The target was a CsbD-like domain-containing protein from Ramlibacter.

Target sequence: MDQVQQLQRWGAAHGAARDAERQAALEGGDVRKKLQQQARALREQADRMHAEIYGQIGRRAELRPSA

Starting nanobody, numbered sequentially along the chain: QVQLVESGGGLVQAGGSLRLSCAASGRTSSLDPMGWFRQAQGKEREFVATISWSDGSTYYTNSVKGRFTISRDDATNTVYLQMNSLKPEDTAIYYCAALLFFGFLDPREAENYHYWGQGTQVTVSS

Structure prediction before any mutation:
């Protein structure tokens, strides 16, 4: 997956988490709790994607030859 | 609040056809995808088919592929399952389900869905 695709997937996960949070505010009971749990899982997934993208950029810069 | 109402179940001979309907009412503007699950006696509920309103994509479990067709009518918030070439193994209670729209969730996983119908019995005799 190239870096553009990685950023697009990160944005989709982040947007989905935000959408789940918005829907949870409109619901009650078990549906609200499920949406909140789903939003947390999506936030964690988005955070991992973000860290991998910028970790790869940092690793590549650190590995550049000093030649 | 959302209500899902299934209809179209019944008794049919092997090789026959049935068309299930699922009408959604209430606050339906955020429902996507919608789909069908089924539960045979003594078994866990299993994925059958889903359809995405936003991009039209469909998913089918392998055992129904080529025999079942899921479709939708956006004007009436109704999803259909056309079931052809029915087999006794298709006997189950069929449930309609709806997910509140926010992509990135696997629509084949029952646990992701927020709203469920009461189910309609499909019985296929040999």
């Amino acid at each position: 997956m190239d870096q553009v695709q990685q950023l697009q997937r990160w944005g989709a996960a982040h947007g989905a988490a935000r959408d789940a949070e918005r829907q949870a505010a409109l619901e009650g009971g078990d549906v609200r709790k499920k949406l909140q749990q789903q939003a947390r899982a999506l936030r964690e997934q988005a955070d991992r994607m973000h860290a991998e993208i910028y970790g790869q950029i940092g690793r590549r810069a650190e590995l550049r030859p000093s030649a | 609040q959302v209500q899902l109402v299934e209809s179209g179940g019944g008794l049919v001979q092997a090789g026959g056809s049935l068309r299930l309907s699922c009408a959604a009412s209430g606050r339906t503007s955020s429902l996507d995808p919608m789909g069908w699950f089924r539960q045979a006696q003594g078994k866990e509920r299993e994925f059958v088919a889903t359809i995405s309103w936003s991009d039209g994509s469909t998913y089918y479990t392998n055992s129904v592929k080529g025999r079942f067709t899921i479709s939708r009518d956006d004007a009436t918030n109704t999803v259909y399952l056309q079931m052809n070439s029915l087999k006794p193994e298709d006997t189950a209670i069929y449930y309609c389900a709806a997910l509140l729209f926010f992509g990135f969730l696997d629509p084949r996983e029952a646990e992701n869905y927020h709203y469920w119908g009461q189910g309609t019995q499909v019985t296929v005799s040999s």

All structures and effects described here were computed, so each outcome is a prediction and not an assay result.

## Mutant 1

R27E reversed the charge of a CDR1 arginine that lay against target L26 and formed a salt bridge with target E27. G103L enlarged a CDR3 glycine that grazed target A16. Predicted binding was weaker than for the baseline, the starting nanobody. No reliable pose emerged, although repulsion between the two glutamates may have contributed.

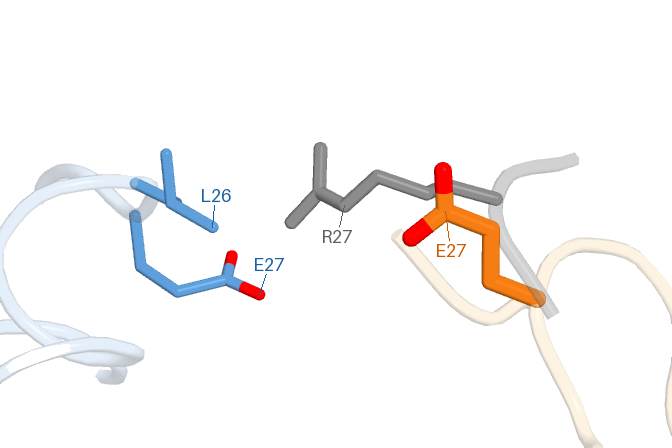
R27E is shown near target L26 and E27, with the old side chain gray, the new one orange and target residues blue. Dashes in these pictures mark polar contacts in a single prediction; the description keeps to bonds found in a majority of the models.

## Mutant 2

F101I and L105F changed CDR3 residues that brushed target D19 and target Q38 and L42, respectively. Y113T replaced a tyrosine whose backbone hydrogen-bonded to target K34. These substitutions were predicted to leave a much weaker binder. The complex was too uncertain to interpret, though losing two aromatic rings could have reshaped the loop.

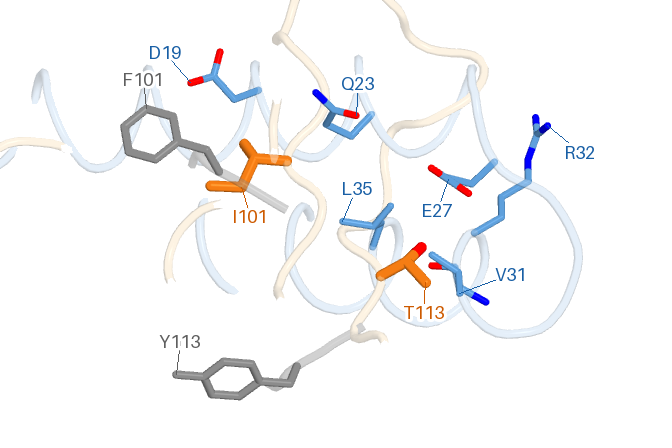
F101I and Y113T are overlaid on the baseline pose near target D19, Q23, V31 and L35.

## Mutant 3

L100Q, H114Y and Y115A altered three CDR3 contacts. L100 had rested on target Q23, E27 and L35, H114 had met target K34 and L35 and hydrogen-bonded to Q38, and Y115 had hydrogen-bonded to target E27. The mutant fell far short of the baseline in predicted binding. Its placement was unresolved, and no single substitution could be blamed.

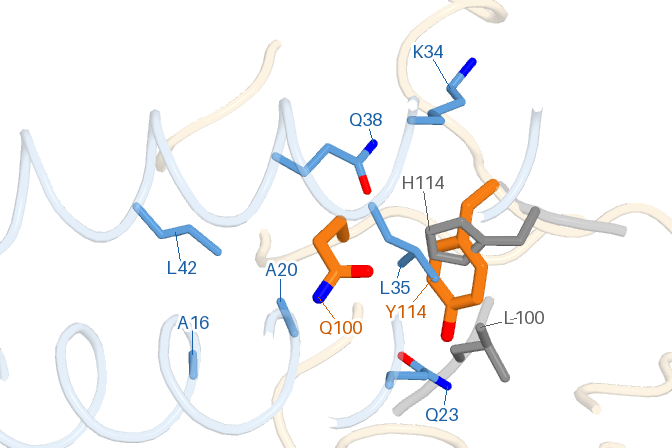
H114Y and L100Q are shown with target Q23, K34, L35 and Q38.

## Mutant 4

G103F and L105R put large side chains at positions in light contact with target A16 and with target Q38 and L42. E111S shortened a residue whose backbone bonded to target K34. Computed binding strength was lower than the baseline's. There was no dependable pose, but a charged arginine would probably suit the nonpolar target L42 poorly.

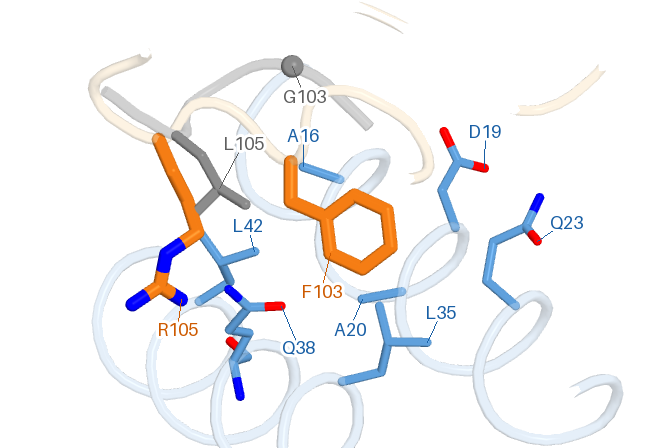
G103F and L105R are overlaid on the baseline pose near target A16, Q38 and L42.

## Mutant 5

R27Y removed the partner of target E27, and L105I changed the branching of the leucine near target Q38 and L42. F104Y added a hydroxyl to a ring lying across target R9, A12, A13, L42, Q45 and M49. Together they were expected to weaken binding. The model gave no clear contacts, though the hydroxyl may have been hard to accommodate on a largely nonpolar patch.

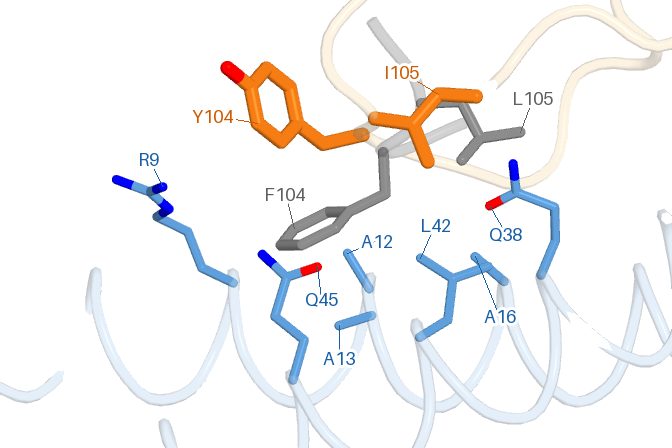
F104Y and L105I are shown with target A12, A13, Q38 and L42.

## Mutant 6

R27Y was paired with S30G, removing the side chains behind CDR1's salt bridge to target E27 and its hydrogen bond to target Q23. This nanobody underperformed the baseline in the prediction and could not be placed with confidence. The starting design may have depended on one or both polar links.

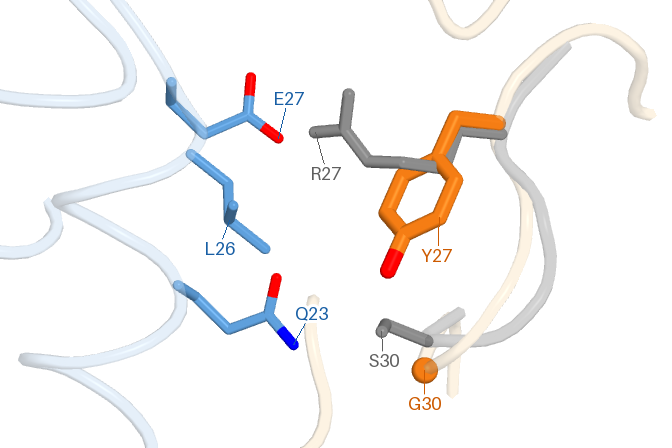
R27Y and S30G are overlaid on the baseline pose near target Q23, L26 and E27.

## Mutant 7

R27K kept a positive charge opposite target E27. F104S removed the ring over target A12, A13 and L42, and L105G removed the neighboring side chain near target Q38 and L42. Modelled binding was far weaker than the baseline's. No convincing pose was found, and the loss of so much hydrophobic surface was a plausible cause.

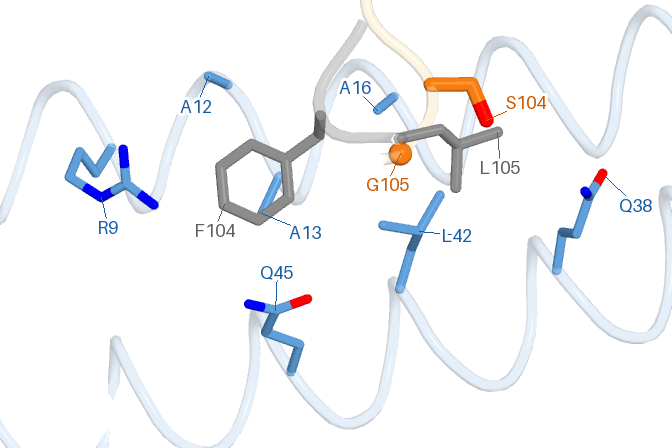
F104S and L105G are overlaid on the baseline pose near target A12, A13, Q38 and L42.

## Mutant 8

L105F enlarged the leucine that just reached target Q38 and L42, while H114L replaced the histidine against target K34, L35 and Q38. The pair was predicted to make a much stronger binder, which became the baseline.

F105 now sat firmly on target Q38 and L42. L114 gave up the hydrogen bond to target Q38 but stayed against K34 and L35, and binder Y115 settled onto target E27. The R27 salt bridge, the S30 hydrogen bond and L100's contact with target E27 disappeared. Better nonpolar packing on the target helix probably outweighed these losses. Neither substitution could be credited alone, and L105F had not been enough to rescue mutant 2.

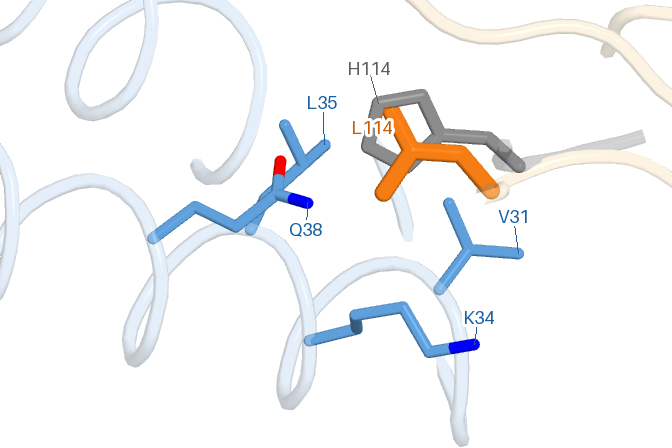
H114L is shown with target V31, K34, L35 and Q38.

## Mutant 9

F104Y modified the ring now on target A12, A13, A16 and L42. E111W enlarged the residue whose backbone bonded to target K34, and Y115N removed a ring that covered target E27 and V31 and hydrogen-bonded to E27. The mutant lagged far behind the baseline in predicted binding. Its pose was uncertain, but making two aromatic contact residues more polar may have been costly.

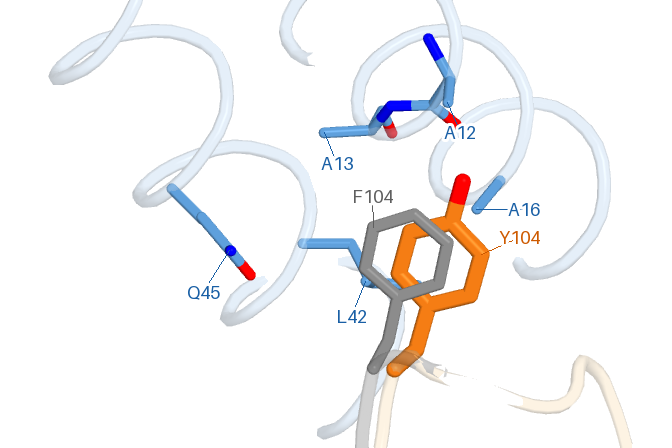
F104Y is overlaid on the baseline pose near target A12, A13, A16 and L42.

## Mutant 10

F105T shrank the side chain on target Q38 and L42, L114W enlarged the one on target K34 and L35, and Y115N shortened the one on target E27 and V31. Predicted affinity was far below the baseline's, with no trustworthy pose. The small polar residues probably covered less surface, and tryptophan may have been too bulky.

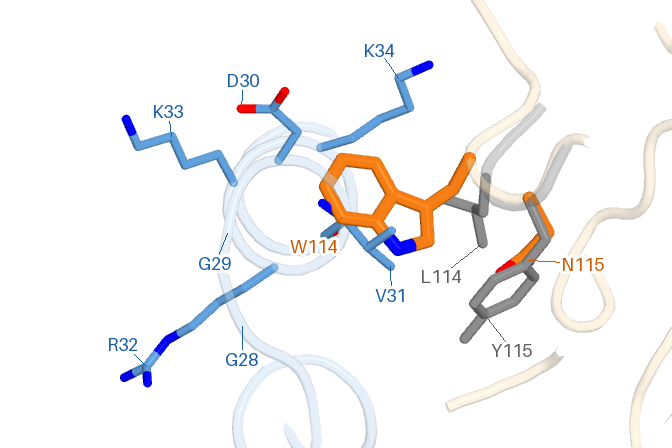
L114W and Y115N are overlaid on the baseline pose near target V31, R32, K33 and K34.

## Mutant 11

F105Y and L114Q added polar groups to the residues lying on target Q38 and L42 and on target K34 and L35. They were predicted to leave a far weaker binder. No settled pose was available, but because sizes changed little, the cost of burying polar atoms was a reasonable explanation.

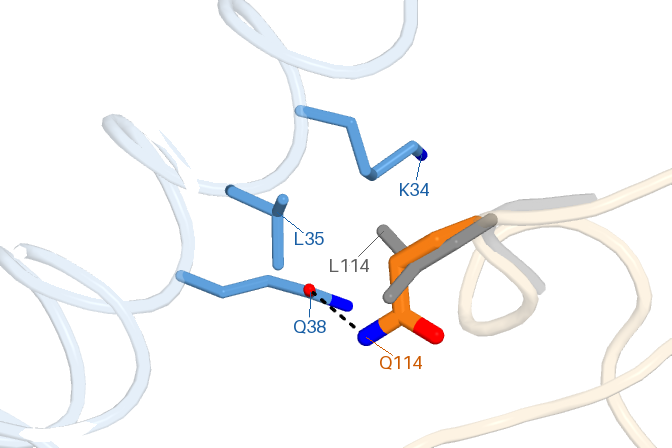
L114Q is shown with target K34, L35 and Q38.

## Mutant 12

P33A in CDR1 and L99M in CDR3 changed residues with no persistent target contact. This mutant outperformed the baseline in computed binding and replaced it. Neither new residue engaged the target. Elsewhere, the backbone of binder Q1 gained a hydrogen bond to target E27, while F101 lost contact with target L35 and E111 lost its backbone bond to target K34. Any benefit was presumably indirect, perhaps through loop shape.

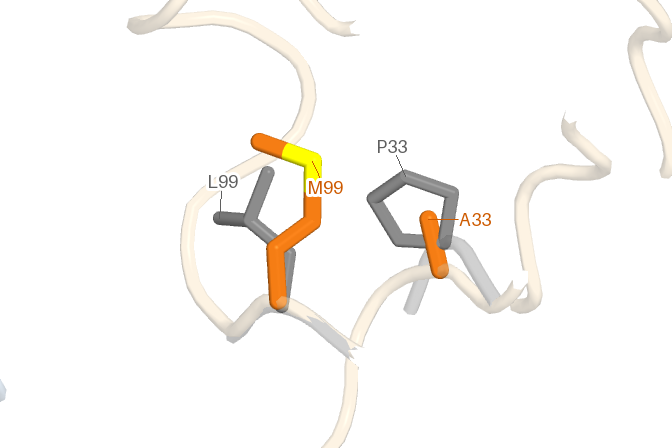
L99M and P33A are shown, with no target residue close enough to draw.

## Mutant 13

L100Y put a ring in place of the leucine on target Q23, and G103D added a charge at a position now clear of the target. Predicted binding was about level with the baseline, which was retained. Y100 reached target L35 as well as Q23, binder S30 regained its bond to target Q23, and D103 made no lasting contact. The extra contacts brought no evident net gain.

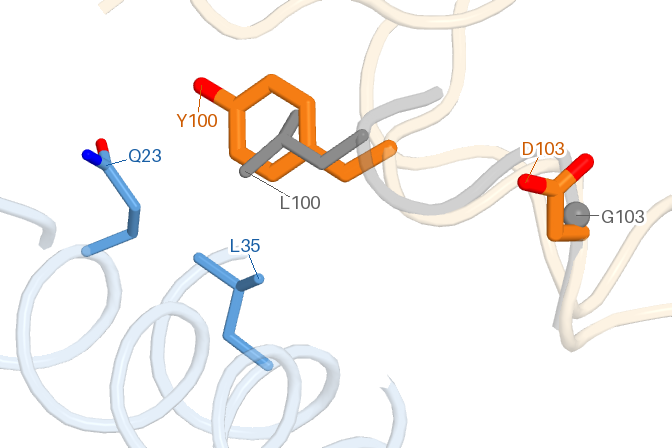
L100Y and G103D are shown with target Q23 and L35.

## Mutant 14

F101L replaced a ring that by now spanned target A16, D19, A20 and L42. N112G removed the side chain of a residue whose backbone bonded to target Q38. The substitutions were expected to weaken binding greatly.

L101 touched target Q38 and L42 but no longer reached A16, D19 or A20, and binder F105 lost contact with target A41. G112 kept its backbone bond. New contacts from binder L100 to target L35 and from the E111 backbone to target Q38 did not compensate. The phenylalanine had probably bridged two helical stretches, although glycine's flexibility could also have mattered.

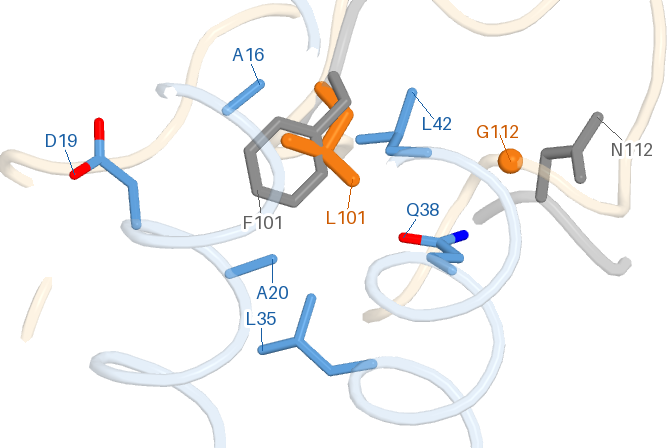
F101L and N112G are shown with target A16, D19, A20, Q38 and L42.

## Mutant 15

F104L replaced the ring on target A12, A13, A16 and L42, and E111Y replaced a glutamate that only skimmed target K34. The mutant fell below the baseline in modelled binding. Y111 gained a hydrogen bond to target Q37, but L104 retained only target L42. Leucine apparently lacked the reach to cover the flat alanine patch.

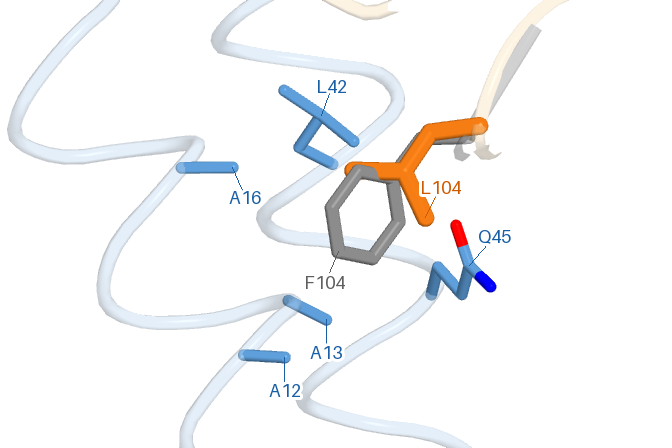
F104L is shown with target A12, A13, A16 and L42.

## Mutant 16

W53L in CDR2, with G103D and E109V in CDR3, changed three residues that made no regular target contact. Predicted binding was stronger than the baseline's, and all three were carried forward. The new residues also stayed off the target, so contacts did not explain the gain. G103D had already appeared in mutant 13 without a net benefit.

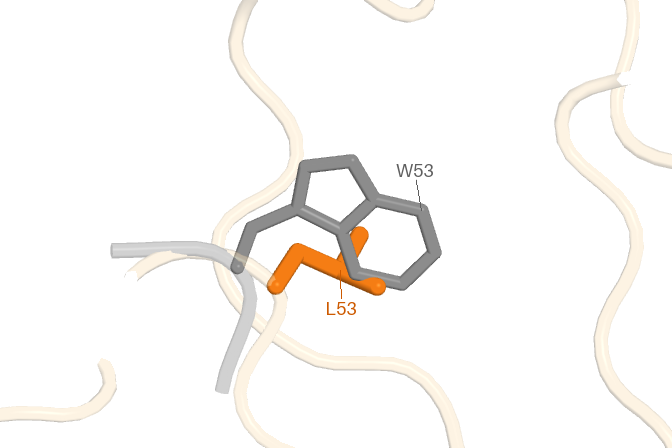
W53L is shown, with no target residue close enough to draw.

## Mutant 17

L114P replaced the leucine on target K34 and L35. Y115F removed the hydroxyl bonded to target E27 from the ring lying on E27 and V31. The result was predicted to bind about equally well, and the baseline was kept. Both new residues preserved the packing, while binder R27 picked up target L26 and L100 picked up target L35. Nonpolar coverage here seemed more important than the hydrogen bond.

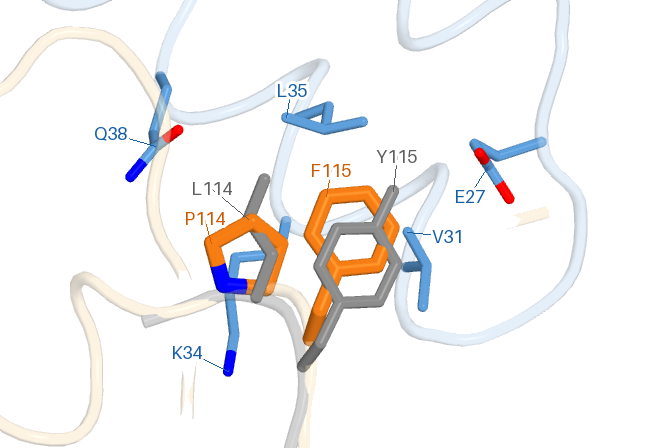
L114P and Y115F are shown with target E27, V31, K34 and L35.

## Mutant 18

F105L restored leucine at the position on target Q38, A41 and L42, while L114F put a ring at the position on target K34 and L35. The mutant trailed the baseline by a wide margin in predicted binding and had no reliable pose. Since the pair merely exchanged two hydrophobic residues, shape probably mattered as well as polarity.

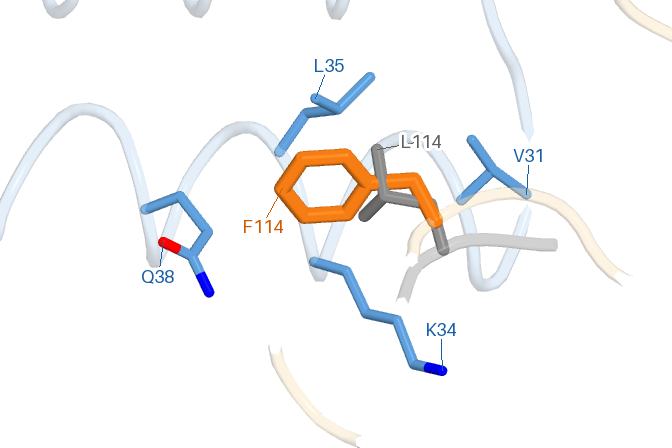
L114F is shown with target V31, K34, L35 and Q38.

## What the predictions favored

The best design was mutant 16, carrying P33A, W53L, L99M, G103D, L105F, E109V and H114L. Its predicted binding was far stronger than the starting nanobody's, with moderate confidence in the modelled interface.

Final sequence: QVQLVESGGGLVQAGGSLRLSCAASGRTSSLDAMGWFRQAQGKEREFVATISLSDGSTYYTNSVKGRFTISRDDATNTVYLQMNSLKPEDTAIYYCAAMLFFDFFDPRVAENYLYWGQGTQVTVSS

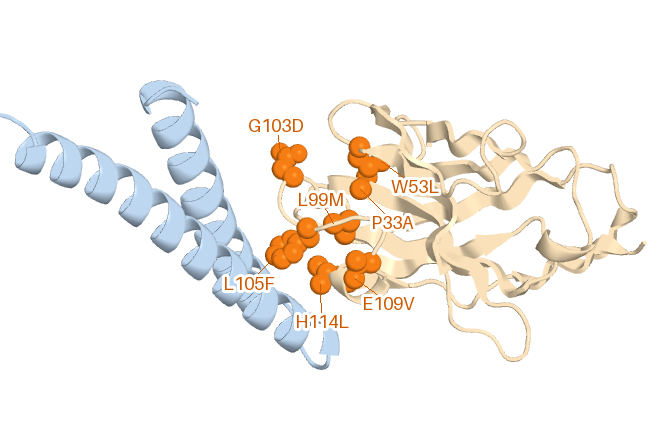
The final complex is shown with the target pale blue, the binder pale orange and substituted side chains as orange spheres.

The predictions favored a hydrophobic CDR3 laid across the target's helices. Three binder phenylalanines converged on target L42, with F101 also covering A16, D19 and A20, F104 covering A12, A13 and A16, and F105 covering Q38 and A41. Binder position 114 suited a compact nonpolar residue, leucine or proline, against target K34 and L35. Position 115 suited an aromatic ring over target E27 and V31, and position 100 accepted leucine or tyrosine at target Q23. The backbones of binder Q1, N112 and Y113 added hydrogen bonds to target E27, Q38 and K34, respectively, whereas the original CDR1 salt bridge was absent from the final model.

The predictions disfavored smaller or more polar residues at binder positions 101, 104 and 105, aromatic or polar residues at 114, and small residues at 115. Because every mutant combined substitutions, these preferences remained inferences from the series as a whole.